# Designing a nanobody against a Bacteroidales aspartic protease

The target is a clan AA aspartic protease from a Bacteroidales bacterium.

Target sequence: MIVKIPFQIIELESQSYHIVVDGKVDGIKLAFIIDTGASRTIIDKCYAEKLEKLPFGTETPMATGLSAEQIPVELYNISLLKLKDVPFKDVQVLTADLNPINEVYSKITGKKIGGLIGCDFLMKNIKTIDFKGKCLKVSKEK

Starting nanobody, numbered sequentially along the chain: QVQLVESGGGLVQAGGSLRLSCAASGSISSYVKMGWYRQAPGKQRELVAAIYSSGIIYYADSVKGRFTLSRDNAKNTVYLQMNSLKPEDTAVYYCNVMGNYEYWGQGTQVTVSS

All structures and binding outcomes here are computational predictions, and none has been measured.

## CDR2 and the neighbouring loops

The first variant combines S53R and S54N in CDR2 with M98Q in CDR3, and predicted affinity falls. In the starting design, S53 hydrogen-bonds to target D35, the backbone of S54 bonds to target H18 and D35, and M98 rests on target V73 and A96. The variant cannot be placed reliably, so its contacts are unknown. Arginine may be too bulky, or glutamine too polar for a nonpolar patch, but the mutations cannot be judged separately. The starting design remains the baseline, the best design so far.

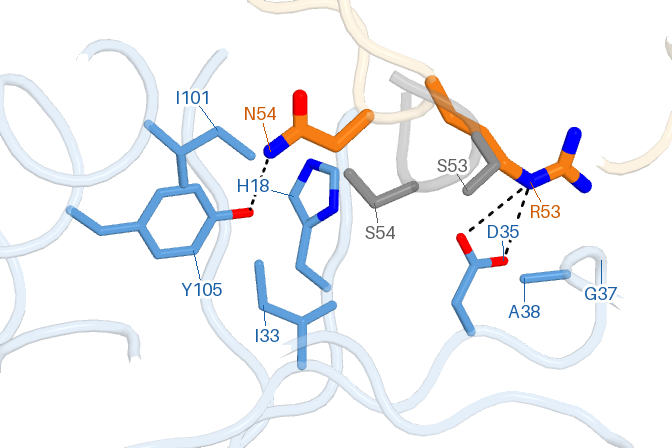
S53R and S54N near target H18, D35 and A38, with old side chains in gray, new ones in orange and target residues in blue. The close-ups each come from a single predicted structure, whose polar contacts are dashed; the text counts only contacts that most of the models share.

With V32I in CDR1, the modelled interaction gets much stronger. Both valine and isoleucine lie against target I42. Isoleucine keeps the branched shape and adds a carbon, which probably fills this hydrophobic contact more completely. V32I joins the baseline.

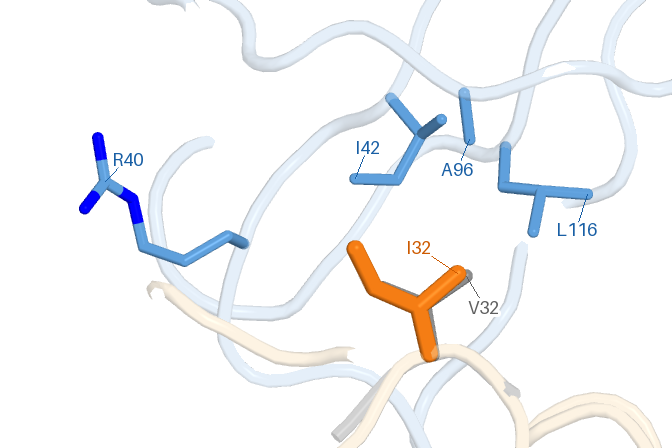
V32I beside target R40, I42, A96 and L116.

The combination of S30G, S54I and M98F is expected to be a stronger binder. In CDR1, a hydrogen bond from S30 to target S39 gives way to a bond between the two backbones. I54 trades a backbone bond to target D35 for one to H18, and its side chain nestles among target H18, I33, D35, I101 and L116. F98 reaches target V73 as well as A96.

Nearby, binder S53 loses touch with target A38, while binder N100 leaves F56 and V73 and settles against R40 on the target. Added hydrophobic burial plausibly outweighs the losses, though no single mutation can take the credit. All three are carried forward.

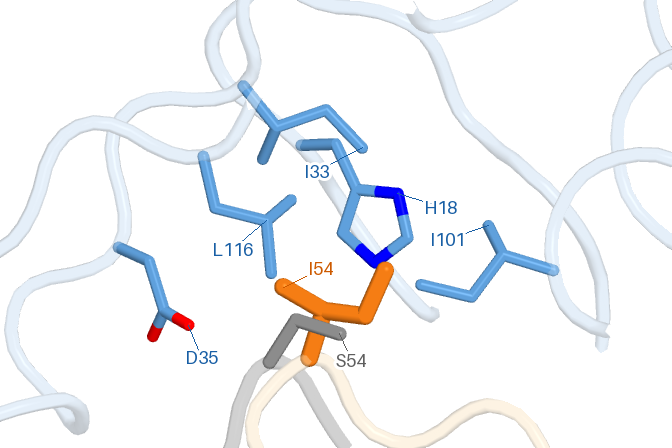
S54I among target H18, I33, D35, I101 and L116.

Predicted affinity falls sharply when S29Q, S53L and Y101Q are made together, and no dependable model of the complex emerges. In the baseline, S29 only grazes target S39, S53 bonds to target D35, and Y101 in CDR3 lies on target Q70. Leucine has no hydroxyl to offer the aspartate, which is one possible cause. The baseline is unchanged.

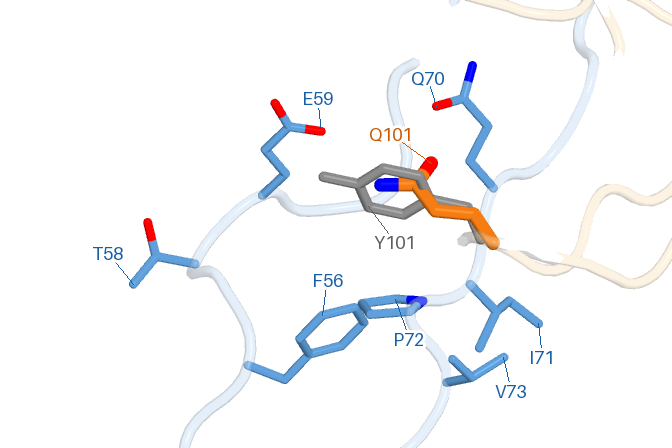
Y101Q near target F56, Q70, I71, P72 and V73.

I54W is predicted to be very harmful. Tryptophan touches the same target residues as isoleucine and adds a hydrogen bond to target Y105, but the backbone bond to H18 disappears. Elsewhere, binder Y52 comes off target P100, and binder F98 picks up target I42. The large indole seems to overfill the pocket and shift its neighbours, so a new hydrogen bond need not mean a better fit. I54 stays.

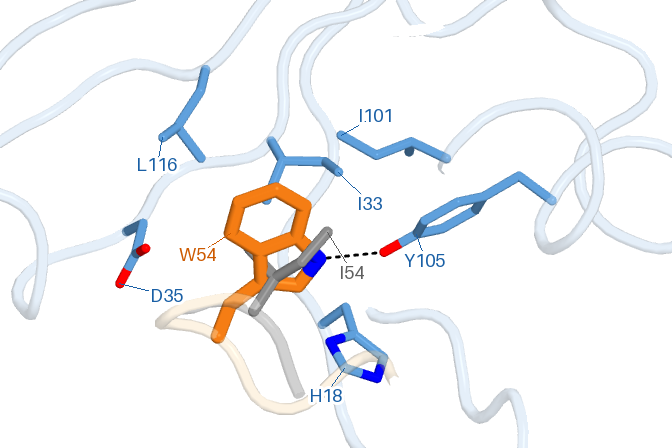
I54W surrounded by target H18, I33, D35, I101, Y105 and L116.

## The aromatic side chains around the interface

Y101L leaves predicted affinity about the same. Leucine keeps the contact with target Q70 and adds one with target P61. The tyrosine's ring and hydroxyl therefore look dispensable, but with no clear gain the baseline retains Y101.

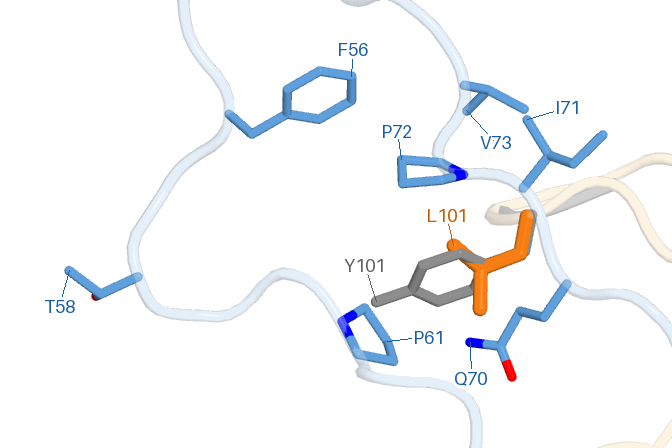
Y101L near target P61, Q70 and P72.

A variant carrying Y31S, Y58L and N100P is expected to be a much weaker binder. Position 31 in CDR1 hardly reaches the target with either residue. L58 in CDR2 still meets target P100, and the new CDR3 proline stays against target R40 while gaining a backbone bond to target V73. Binder G30 also gains a bond to target S39.

However, binder L47 and Y52 both lose target P100, and binder I56 loses target V104. Looser packing along this target helix may explain the drop, although the responsible mutation is uncertain. None is kept.

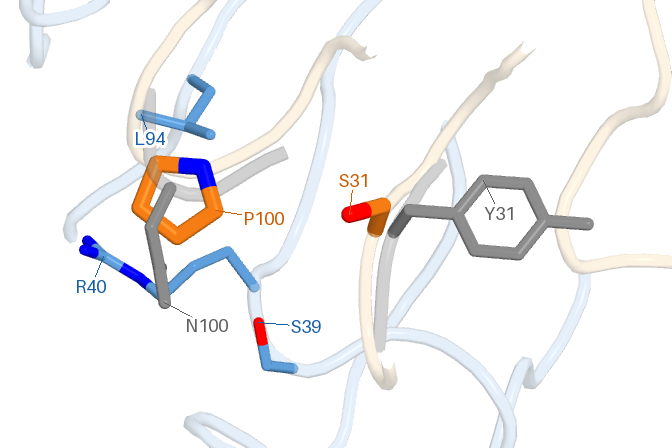
N100P and Y31S, shown with target S39, R40 and L94.

With Y31L alone, the modelled interaction gets weaker. Tyrosine only brushes target G37 and A38, leucine only brushes G37, and binder G30 gains a bond to target S39. These contacts do not explain the loss. The tyrosine may help shape CDR1, and it remains in the baseline.

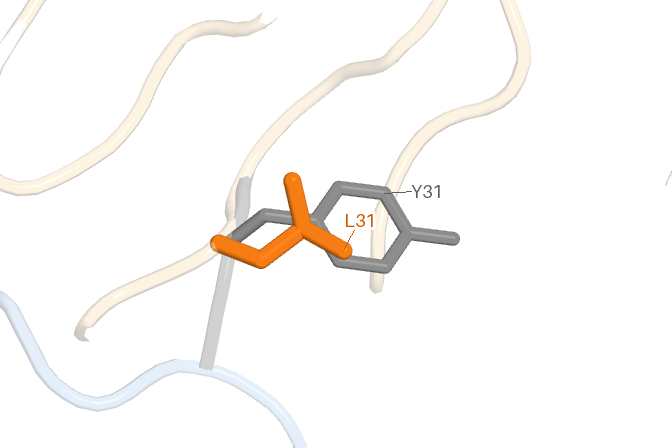
Y31L, with no target residue close enough to be drawn.

Together, I56L, Y58I and Y101W are predicted to be harmful. In CDR2, I56 spans target L12, H18, V104 and Y105, whereas leucine keeps only V104 of these and adds I101. I58 still touches target P100, but binder Y52 no longer does. W101 leaves target Q70 and spreads over F56, T60, P61, I71 and P72. That broad new contact apparently cannot make up for the disturbed CDR2 packing, though the effects are not separable. The baseline stands.

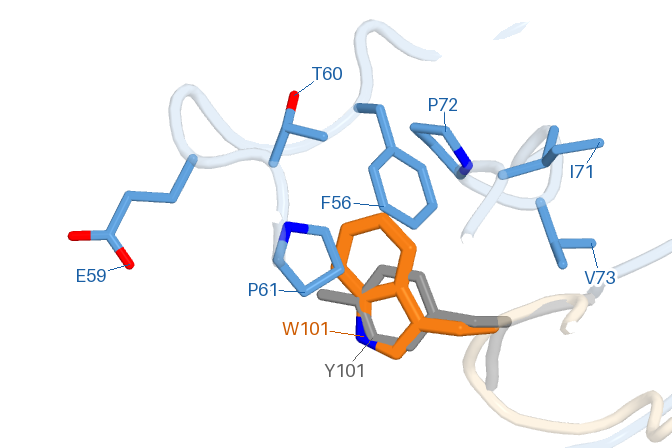
Y101W beside target F56, T60, P61, I71 and P72.

Y58F is predicted to be harmless, with no clear gain. Either ring lies on target P100, a common pairing of aromatic and proline side chains, so the hydroxyl seems to contribute little. The baseline keeps Y58.

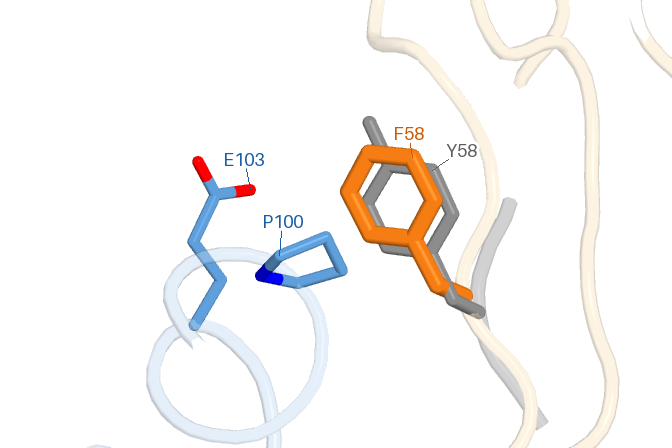
Y58F next to target P100 and E103.

## CDR3 and CDR1 along the target's strands and loops

Three CDR3 mutations, F98H, N100L and Y101Q, make the modelled interaction much weaker. H98 keeps target A96 and bonds to the backbone of target T95, but gives up V73. L100 lies against target R40 as asparagine did, and Q101 moves from target Q70 to V73. Putting a polar ring on a hydrophobic patch may be costly, as may losing the asparagine amide beside an arginine. Neither idea is tested alone, and the variant is dropped.

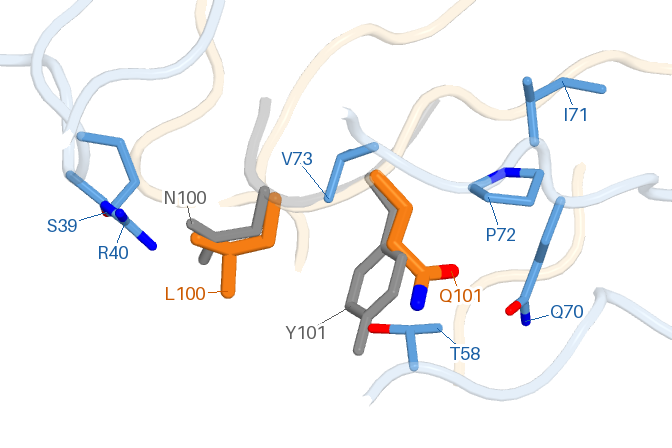
Y101Q and N100L near target R40, Q70 and V73.

G30Q lowers predicted affinity. Glutamine touches target A38 and S39 and hydrogen-bonds to the S39 backbone, but the direct bond between the two backbones is gone. Glycine, having no side chain, probably lets the loops approach in the geometry that this bond needs. G30 is retained.

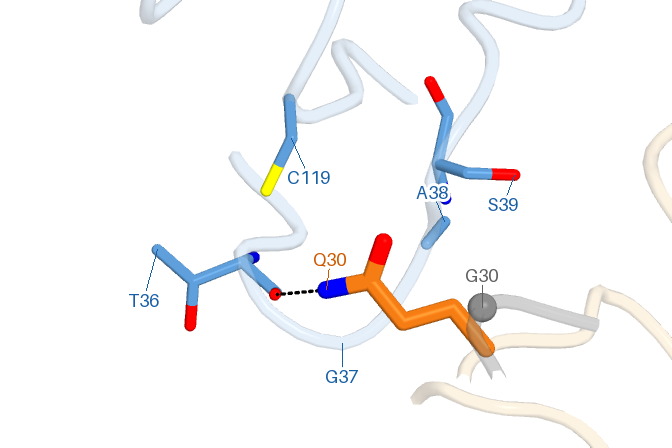
G30Q against target G37, A38 and S39.

For G30S, Y31F and Y52F together, the expectation is a weaker binder. F31 is as peripheral as the tyrosine, and F52 preserves the contacts with target P100 and I101. The clearest change is that S30 only skims target G37 and S39, without the bond between backbones. This fits the G30Q result, although the two missing hydroxyls could also matter. The baseline does not change.

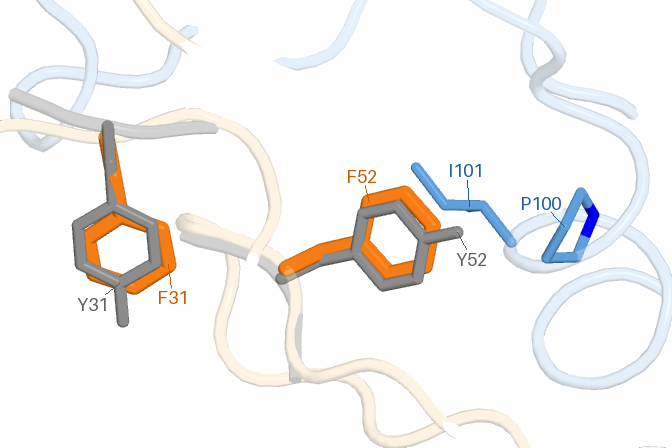
Y52F and Y31F, shown with target P100 and I101.

Predicted affinity rises with Y103L in CDR3. Both residues rest on target Q70, so the contacts offer no clear explanation. The smaller leucine may sit more easily between binder E102 and W104, whose backbones pair with target I71 and E69. Y103L enters the baseline.

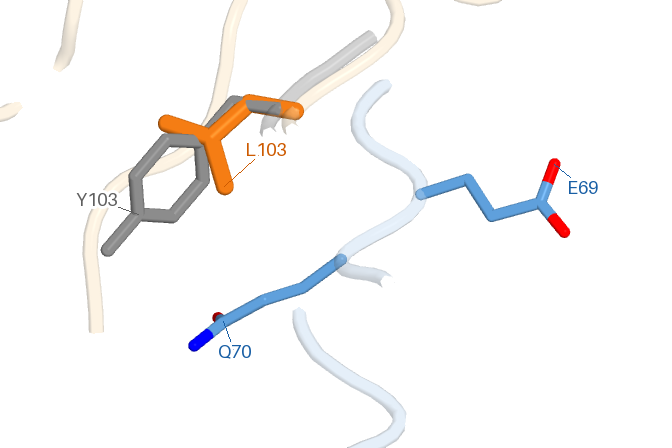
Y103L beside target E69 and Q70.

Combining Y58W, F98S and Y101R is predicted to be very harmful, and the variant has no trustworthy bound arrangement. In the baseline, these positions cover target P100, V73 with A96, and Q70, respectively. Serine would remove most of the hydrophobic surface at 98, while tryptophan adds bulk and arginine adds charge. Any of these could contribute, and none is adopted.

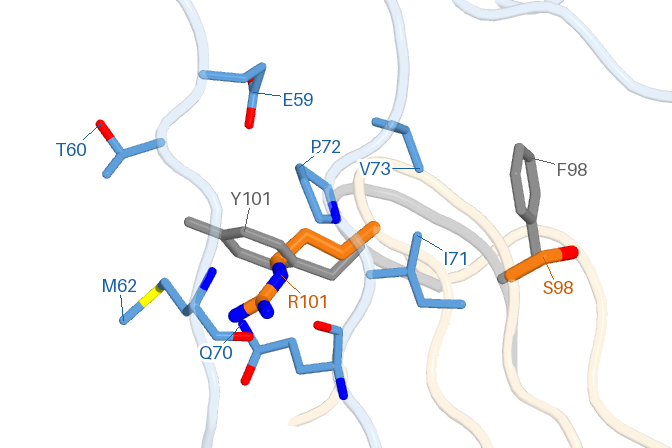
Y101R and F98S, laid onto the baseline's pose, near target E59, Q70 and V73.

## The assembled interface

The best design carries S30G, V32I, S54I, M98F and Y103L. Its interface is modelled with confidence, and it is expected to be a much stronger binder than the starting nanobody.

Final sequence: QVQLVESGGGLVQAGGSLRLSCAASGSISGYIKMGWYRQAPGKQRELVAAIYSIGIIYYADSVKGRFTLSRDNAKNTVYLQMNSLKPEDTAVYYCNVFGNYELWGQGTQVTVSS

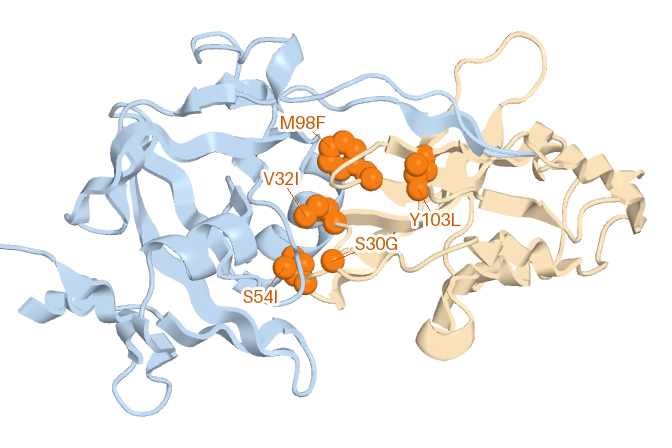
The whole final complex, with the target in pale blue, the binder in pale orange and the side chains that differ from the start as orange spheres.

## What this target wants from a binder

The predictions favor well-fitted hydrophobic side chains at the centre of the interface. These are isoleucine at binder position 32 against target I42, isoleucine at 54 in the pocket by target I33, I101 and L116, and phenylalanine at 98 over target V73 and A96. Only the gain at 32 is shown by a single mutation. Along the target's helix, the favored design keeps I56 against V104 and Y105, with aromatic rings at 52 and 58 on P100.

Around this core, the predictions favor glycine at 30 for backbone pairing with target S39, tyrosine at 31, and leucine at 103 on target Q70. The best design also retains hydrogen bonds from S53 to target D35 and from N100 to target R40, along with the backbone pairing of E102 and W104. Phenylalanine at 58 and leucine at 101 are each tolerated.

The clearest mutations to avoid are I54W, G30Q and Y31L, each predicted to weaken binding on its own. Polar residues at 98, larger ones at 53 and aliphatic ones at 58 also look unfavorable, though they appear only in combinations.